Client: The target is a thioesterase family protein from Bacillaceae, and the binder is a nanobody.

Target sequence: MNSVEMRKIYMDFHFVVDFDDVDYARVVYFGRYYTYAEKAEAHMLRQFGLSNKILCEEYNIGTPIVFSQCHYYQPARLEDQLVVKIQLHDLSEKGFSIHFEIYKEGNDSKLVSGKTDHRFININNFKSTRIPEDLYTKFSQIQKEVNNQW

Starting nanobody: QVKLEESGGGLVQAGGSLRLSCAASERTASNYAMAWFRQAPGAEREFVAVINSLGTVAYYADSVKGRFTISRDNAKVTVYLQMNNLKREDTAVYFCAVNKDGVPVPKEKYMDYWGQGTQVTVSS

Structure prediction before any mutation:
Amino acid sequence: MNSVEMRKIYMDFHFVVDFDDVDYARVVYFGRYYTYAEKAEAHMLRQFGLSNKILCEEYNIGTPIVFSQCHYYQPARLEDQLVVKIQLHDLSEKGFSIHFEIYKEGNDSKLVSGKTDHRFININNFKSTRIPEDLYTKFSQIQKEVNNQW
Amino acid sequence: QVKLEESGGGLVQAGGSLRLSCAASERTASNYAMAWFRQAPGAEREFVAVINSLGTVAYYADSVKGRFTISRDNAKVTVYLQMNNLKREDTAVYFCAVNKDGVPVPKEKYMDYWGQGTQVTVSS
């Protein structure tokens, strides 16, 4: 592993499937994969100084999802060790898209791929908003840094 | 509650260099974002630099970009500030601070714990 790939590892979100993620068929419930993607997104944004708390308190901005999709190739099971890989796409003053892929730790087999499209809103009235230039610049930096890790 | 102890301050000639260190008292601080702030006499405390918990993302005040470098050693739970090409305007008490959520935010209000400060004096 070289220094560039070390940065990719640091940005990836690693976790273990817990009992409350698993449904009666003994696989991860399909909706939980969106929760994993959201946690990975939050993990990524926090590395760059943007938590939901910061977005709310400093900018009055939320980023609700307005569209989501997943493709399911293989199931995950109780106590599987998973990794979520994230890219940020389609950044504009009004929103952005998160592209994600989910793998078992230590192999190339893709379990899930998908995306979520996010809109910037004012958190006080829940209306669409354009973000200020300093926040746009920071999201642009994140897009550049994160996508260069693939 | 983590304790933060700064060291490495002192008197230096303009154009010189100093390296500040801040050691955290507890291992759990390796998960914190770590920052330096400074306060000149009669001025408000101002942001200098911040680094995320992984040591991979850093932000700097415009006044120190290109001259100062923040870094960390998580095995020693220590953050450093390498200060090069020092100017009289850099004279201040330098404070170490941490965000326990690991978020490298360049704002004082998001810092949870603070050190006592170390004096840096740049002579002409």

What is the site like?

Consultant: It is mostly helical, with a connecting loop. Every structure and outcome here comes from modelling the interface, not from measurement. Numbering runs sequentially along each chain, without an antibody scheme.

The nanobody's CDR2 meets target Y10, Q47 and F48. Its CDR3 lies across target R46 to G49 and extends to I54 and the acidic E57 and E58.

Client: What does P106->E do?

Consultant: Predicted binding is stronger. The CDR3 proline has no stable partner, whereas glutamate forms a salt bridge with target K138, and binder Y59 now rests against that lysine too. Pairing opposite charges is the likely benefit. This candidate becomes the baseline.

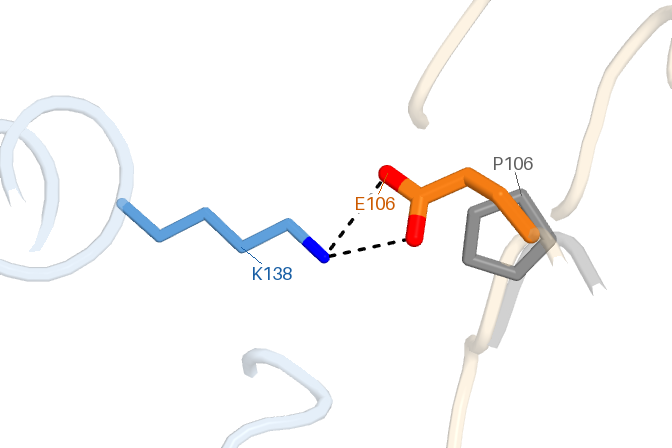
P106->E is shown near target K138, with the old side chain gray, the new one orange and the target's residues blue. These views use one predicted model apiece and draw its polar contacts as dashes; the discussion ignores those that don't recur across predictions.

Client: How about T56->I + K109->D?

Consultant: That is a poorer predicted binder. In CDR2, threonine only grazes target M6 and R7, while isoleucine packs against R7. In CDR3, lysine's salt bridge to target E58 disappears, and aspartate finds no lasting contact. An acid near an acidic patch is a plausible cause, though the mutations are not separated.

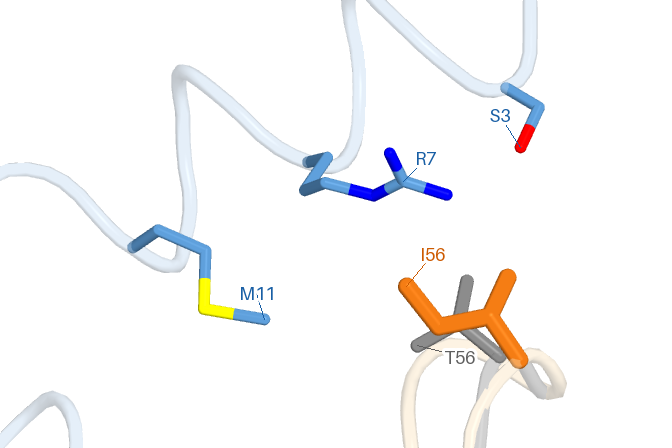
T56->I appears with target S3, R7 and M11, the old binder overlaid on the new pose.

Client: And V57->F?

Consultant: Predicted binding is much weaker. The CDR2 valine sits against target F48; phenylalanine keeps that contact and also reaches target Q141. The contacts alone do not explain the drop, although the ring may be too bulky here.

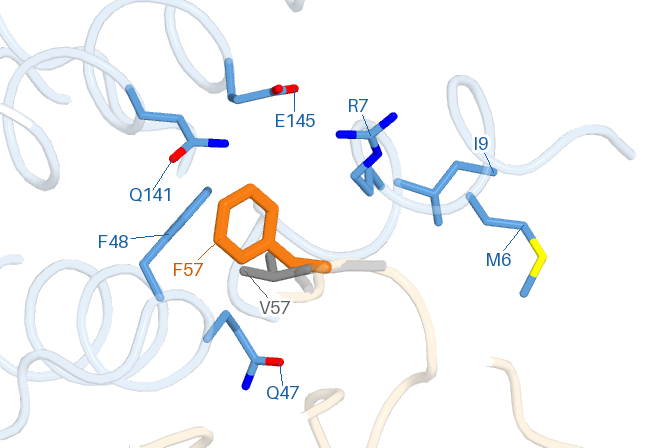
V57->F is shown among target residues including Q47, F48 and Q141.

Client: What happens with T56->F + P104->Y?

Consultant: It makes a far poorer predicted binder. In the baseline, T56 brushes target M6 and R7, and CDR3's P104 lies against target Q47, F48 and G49. The candidate cannot be placed reliably, so its contacts are unknown. Tyrosine may crowd that stretch, but either new ring could be responsible.

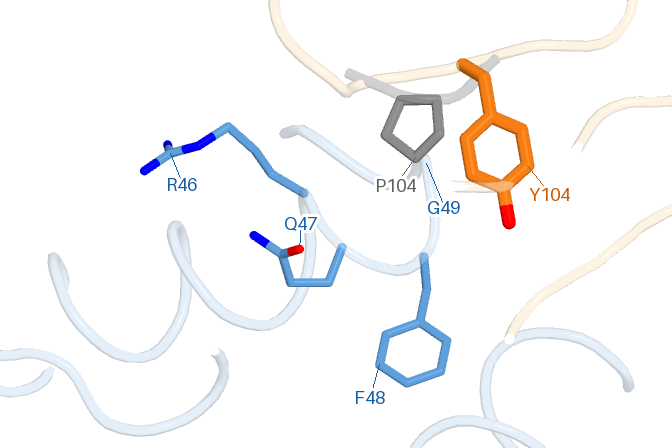
P104->Y is shown beside target R46, Q47, F48 and G49.

Client: What about V57->I + E106->P?

Consultant: Predicted binding weakens. Isoleucine touches target Y10 and Q47 as well as valine's partner F48, but restoring proline removes the salt bridge to target K138. The pose shifts, with binder Y59 leaving K138 and binder P104 leaving F48. Undoing the earlier charge pair probably contributes.

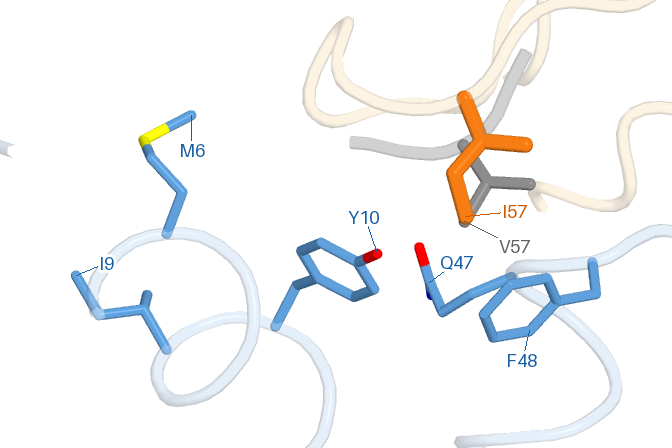
V57->I appears with target residues including Y10, Q47 and F48.

Client: How does V57->A + P104->Q fare?

Consultant: Its predicted binding is far weaker. The original residues both lean on target F48, with proline also covering Q47 and G49, and no dependable pose emerges for their replacements. Alanine offers less hydrophobic surface, and glutamine is longer and more polar than proline, so either might spoil the fit.

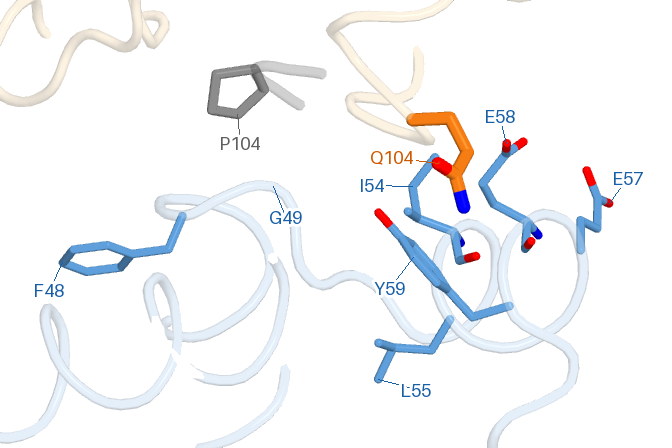
P104->Q is overlaid on the earlier design's pose, with target residues including F48, G49 and I54.

Client: And G55->V + P104->H?

Consultant: This is a much poorer predicted binder. G55 in CDR2 has no regular target contact, while P104 covers target Q47 to G49. The new arrangement is too uncertain to read. Valine could strain a turn that needs glycine's flexibility, or histidine could be too large for proline's place.

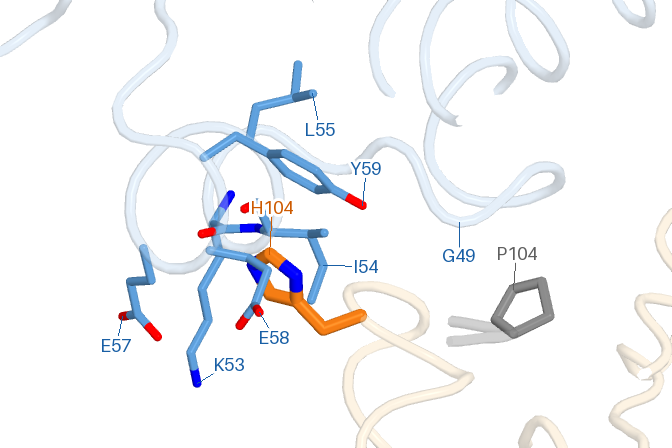
P104->H is superimposed on the earlier design's pose, with target residues including G49, I54 and E58.

Client: What does Y59->V do in the binder?

Consultant: It leaves predicted binding much weaker. This CDR2 tyrosine hydrogen-bonds to the backbone of target F48 and packs against F48 and K138. With valine, the nanobody has no trustworthy placement. As a lone mutation, it shows that the position matters, probably because a short branched side chain cannot reach what the ring covers.

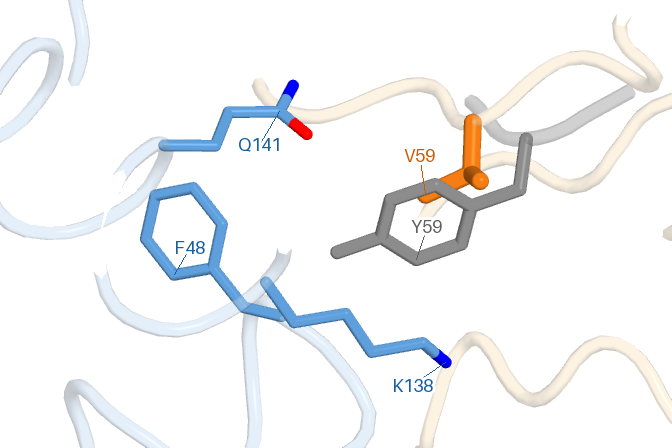
Y59->V is shown with target F48, K138 and Q141.

Client: How about A58->V + Y110->K?

Consultant: The result is a far poorer predicted binder. A58 in CDR2 has no consistent partner, but Y110 in CDR3 lies against target I54 and E58 and hydrogen-bonds to E58. No reliable pose reveals the new contacts. Lysine might seem suited to an acidic patch, yet it lacks tyrosine's flat packing surface. That may be the cost, though A58->V could contribute.

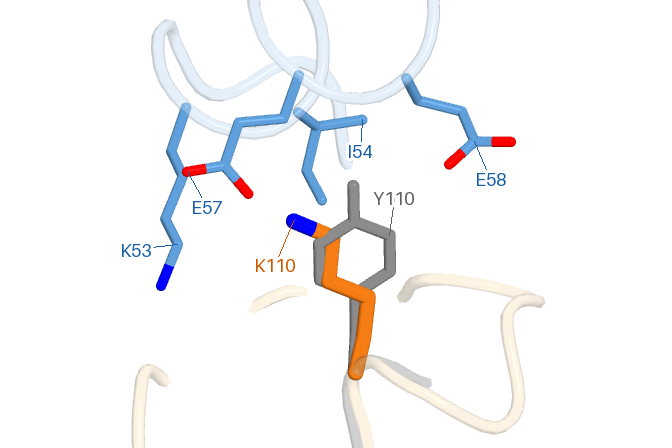
Y110->K is overlaid on the earlier design's pose beside target K53, I54, E57 and E58.

Client: What comes of V103->W + Y110->H?

Consultant: Much weaker predicted binding. In CDR3, valine touches target G49, whereas tryptophan meets target R46 and S51. Histidine keeps tyrosine's contact with target I54 and its hydrogen bond to E58, but no longer packs against E58. Extra bulk at one position or a smaller ring at the other may matter; the contacts do not settle which.

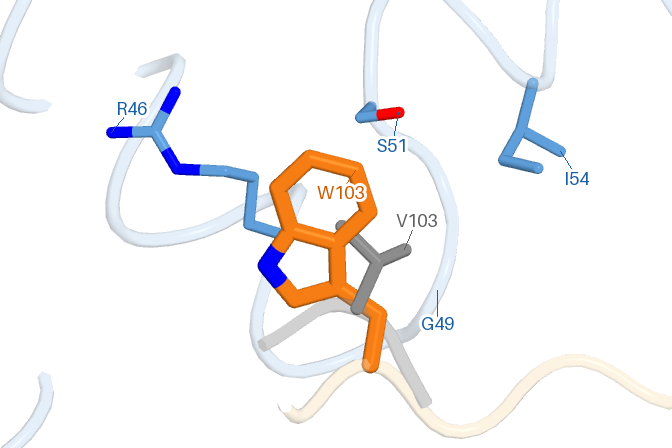
V103->W appears with target R46, G49, S51 and I54.

Client: And E106->K?

Consultant: Predicted binding is weaker. Glutamate's salt bridge to target K138 is lost, and lysine makes no persistent contact. Since proline also does less well here, the position appears to favor a negative charge facing K138.

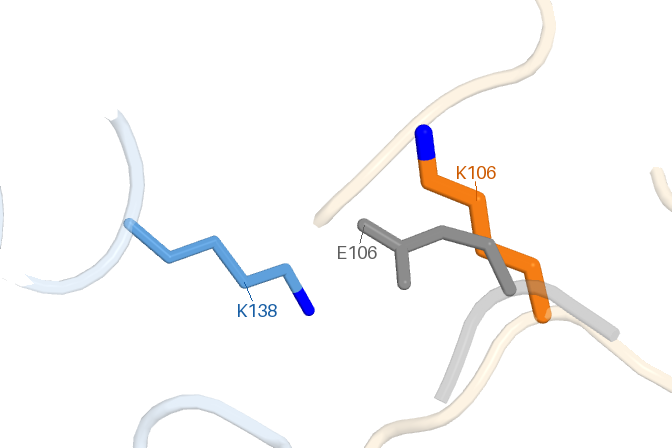
E106->K is shown with target K138.

Client: What about N52->T + V57->N?

Consultant: That candidate is a much poorer predicted binder. In the baseline's CDR2, N52 hydrogen-bonds to target Q47 and V57 rests on target F48; afterwards the pose is uncertain. Threonine may not reach Q47, and asparagine puts a polar amide where a hydrophobic group meets a ring. Their shares of the loss are unknown.

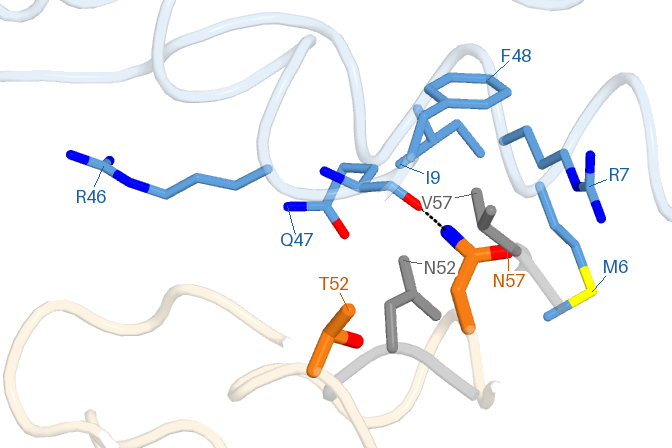
N52->T + V57->N is shown with target residues including R46, Q47 and F48.

Client: How does M34->T + V57->I compare?

Consultant: Predicted binding is weaker than the baseline's. Binder position 34, in CDR1, has no stable target contact with either residue, and isoleucine meets target F48 just as valine does. The contacts therefore offer no explanation. Methionine here usually points into a nanobody's core, so an indirect effect is possible.

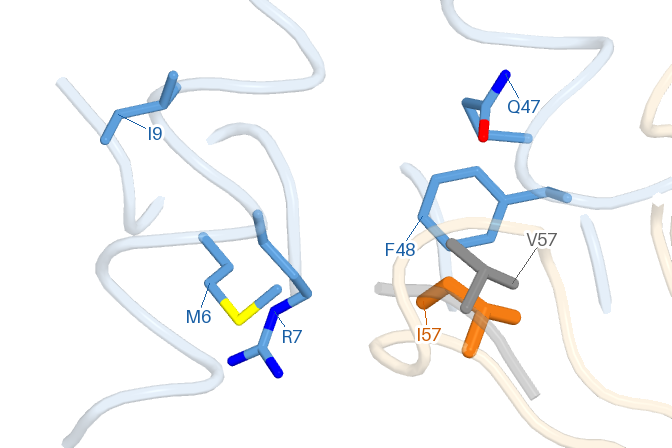
V57->I appears with target residues including I9, Q47 and F48.

Client: What happens with Y59->L + K107->R?

Consultant: Predicted binding becomes far weaker. Binder Y59 normally engages target F48 and K138, while K107 in CDR3 forms a salt bridge with target E58. Neither replacement can be located with confidence. Arginine preserves the charge, and Y59->V alone is very costly, so losing the ring is the likelier cause.

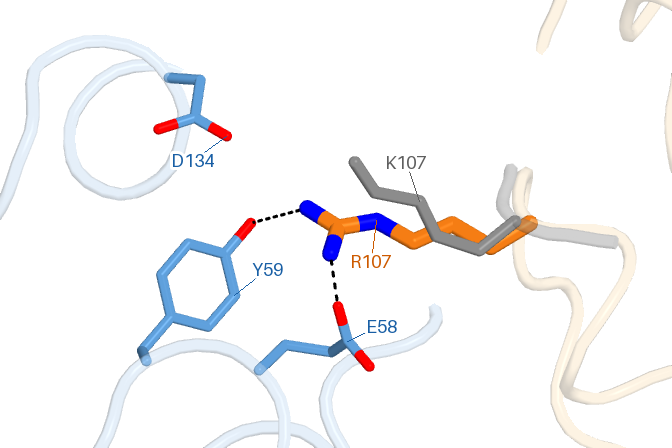
K107->R is shown with the target's E58, Y59 and D134.

Client: And S53->L + T56->D?

Consultant: It is a poorer predicted binder. These CDR2 residues originally just skim the target, S53 at Q47 and T56 at M6 and R7. Leucine now packs against target Y10, and aspartate meets target S3 and forms a salt bridge with R7. These added contacts do not account for the decline; perhaps stripping water from the charges costs more than pairing them returns.

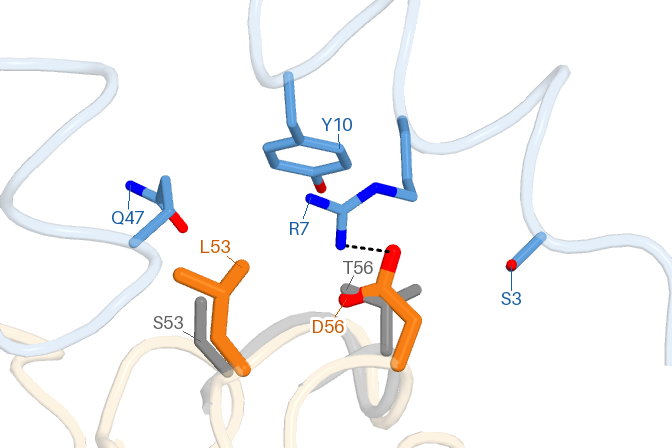
S53->L + T56->D appears with target S3, R7, Y10 and Q47, the old binder overlaid on the new pose.

Client: How about N31->T + P104->A?

Consultant: This is a better predicted binder. Binder position 31, in CDR1, has no settled contact before or after. At 104, proline's packing against target Q47 to G49 gives way to a hydrogen bond between alanine's backbone and that of target R46. Binder N52 also gains packing against Q47, and binder Y59 now touches and hydrogen-bonds to target Q141.

Alanine has the backbone NH that proline lacks. So do tyrosine, glutamine and histidine, which suggests that small size matters too, although no candidate changes 104 alone. Both mutations join P106->E in the baseline.

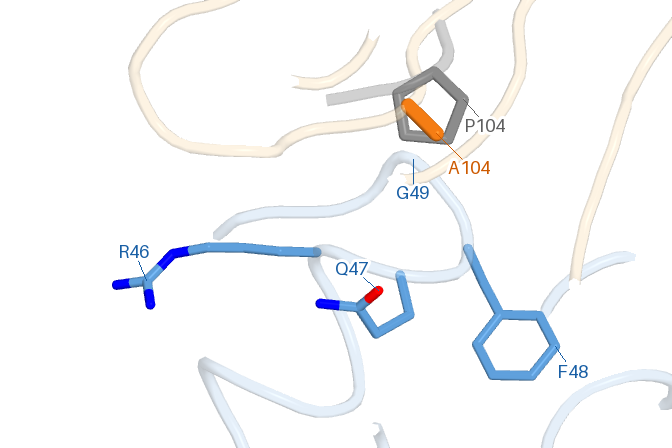
P104->A is shown beside target R46, Q47, F48 and G49.

Client: What does L54->G + Y59->F do?

Consultant: Predicted binding is about the same. In CDR2, leucine packs against target Y10 and Q47, while glycine only grazes M6 and Y10. Phenylalanine stays on target F48 but loses tyrosine's hydrogen bonds and its contact with Q141. Also gone are binder N52's bond to the target Q47 backbone, binder T56's contact with target Y10 and binder V103's with target L50.

The contacts do not explain why so little changes. Compared with valine and leucine at 59, though, the result suggests that the ring matters more than the hydroxyl. Neither mutation is carried forward.

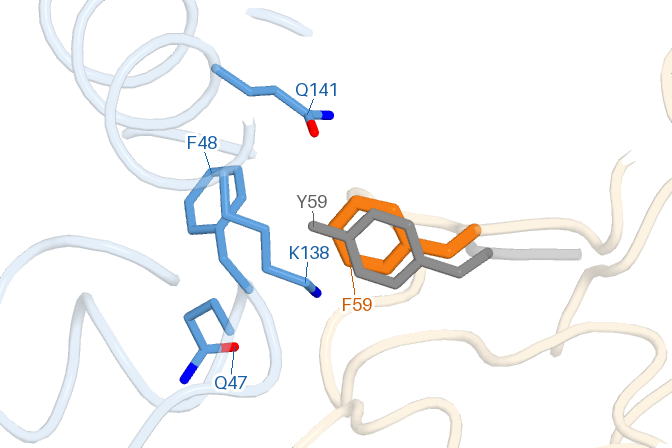
Y59->F appears with target Q47, F48, K138 and Q141.

Client: Which design comes out best overall?

Consultant: The one carrying N31->T + P104->A + P106->E. Its predicted binding is much stronger than the starting nanobody's, and its interface is modelled with confidence.

Final sequence: QVKLEESGGGLVQAGGSLRLSCAASERTASTYAMAWFRQAPGAEREFVAVINSLGTVAYYADSVKGRFTISRDNAKVTVYLQMNNLKREDTAVYFCAVNKDGVAVEKEKYMDYWGQGTQVTVSS

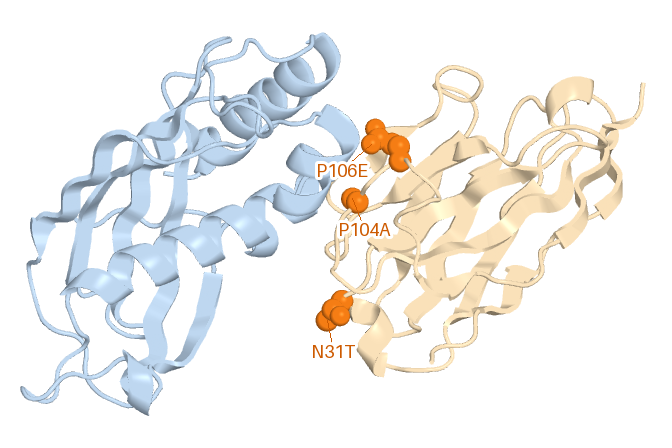
The whole final complex is shown with the target pale blue, the binder pale orange and the side chains that differ from the start as orange spheres.

Client: So what does this target want from a binder?

Consultant: Around target Q47 and F48, the predictions favor an aromatic ring at binder 59, a compact hydrophobic valine at 57, and a hydrogen-bonding asparagine at 52. Beside target R46 to G49, they favor modest side chains, valine at binder 103 and alanine at 104, whose backbone can bond to the target's.

Further along CDR3, they favor matched charges: glutamate at binder 106 for target K138, and lysines at 107 and 109 for the target's E57 and E58 patch. Binder V105 and Y110 cover target I54, with the tyrosine also hydrogen-bonding to those acids.

The clearest things to avoid, each seen in isolation, are phenylalanine at binder 57, valine at 59 and lysine at 106. Paired mutations also caution against bulk at 103 or 104, an acid at 109, and replacing Y110. Extra contacts near target R7 and Y10 are no guarantee of stronger predicted binding; close fit around F48 and complementary charge along CDR3 appear to count for more.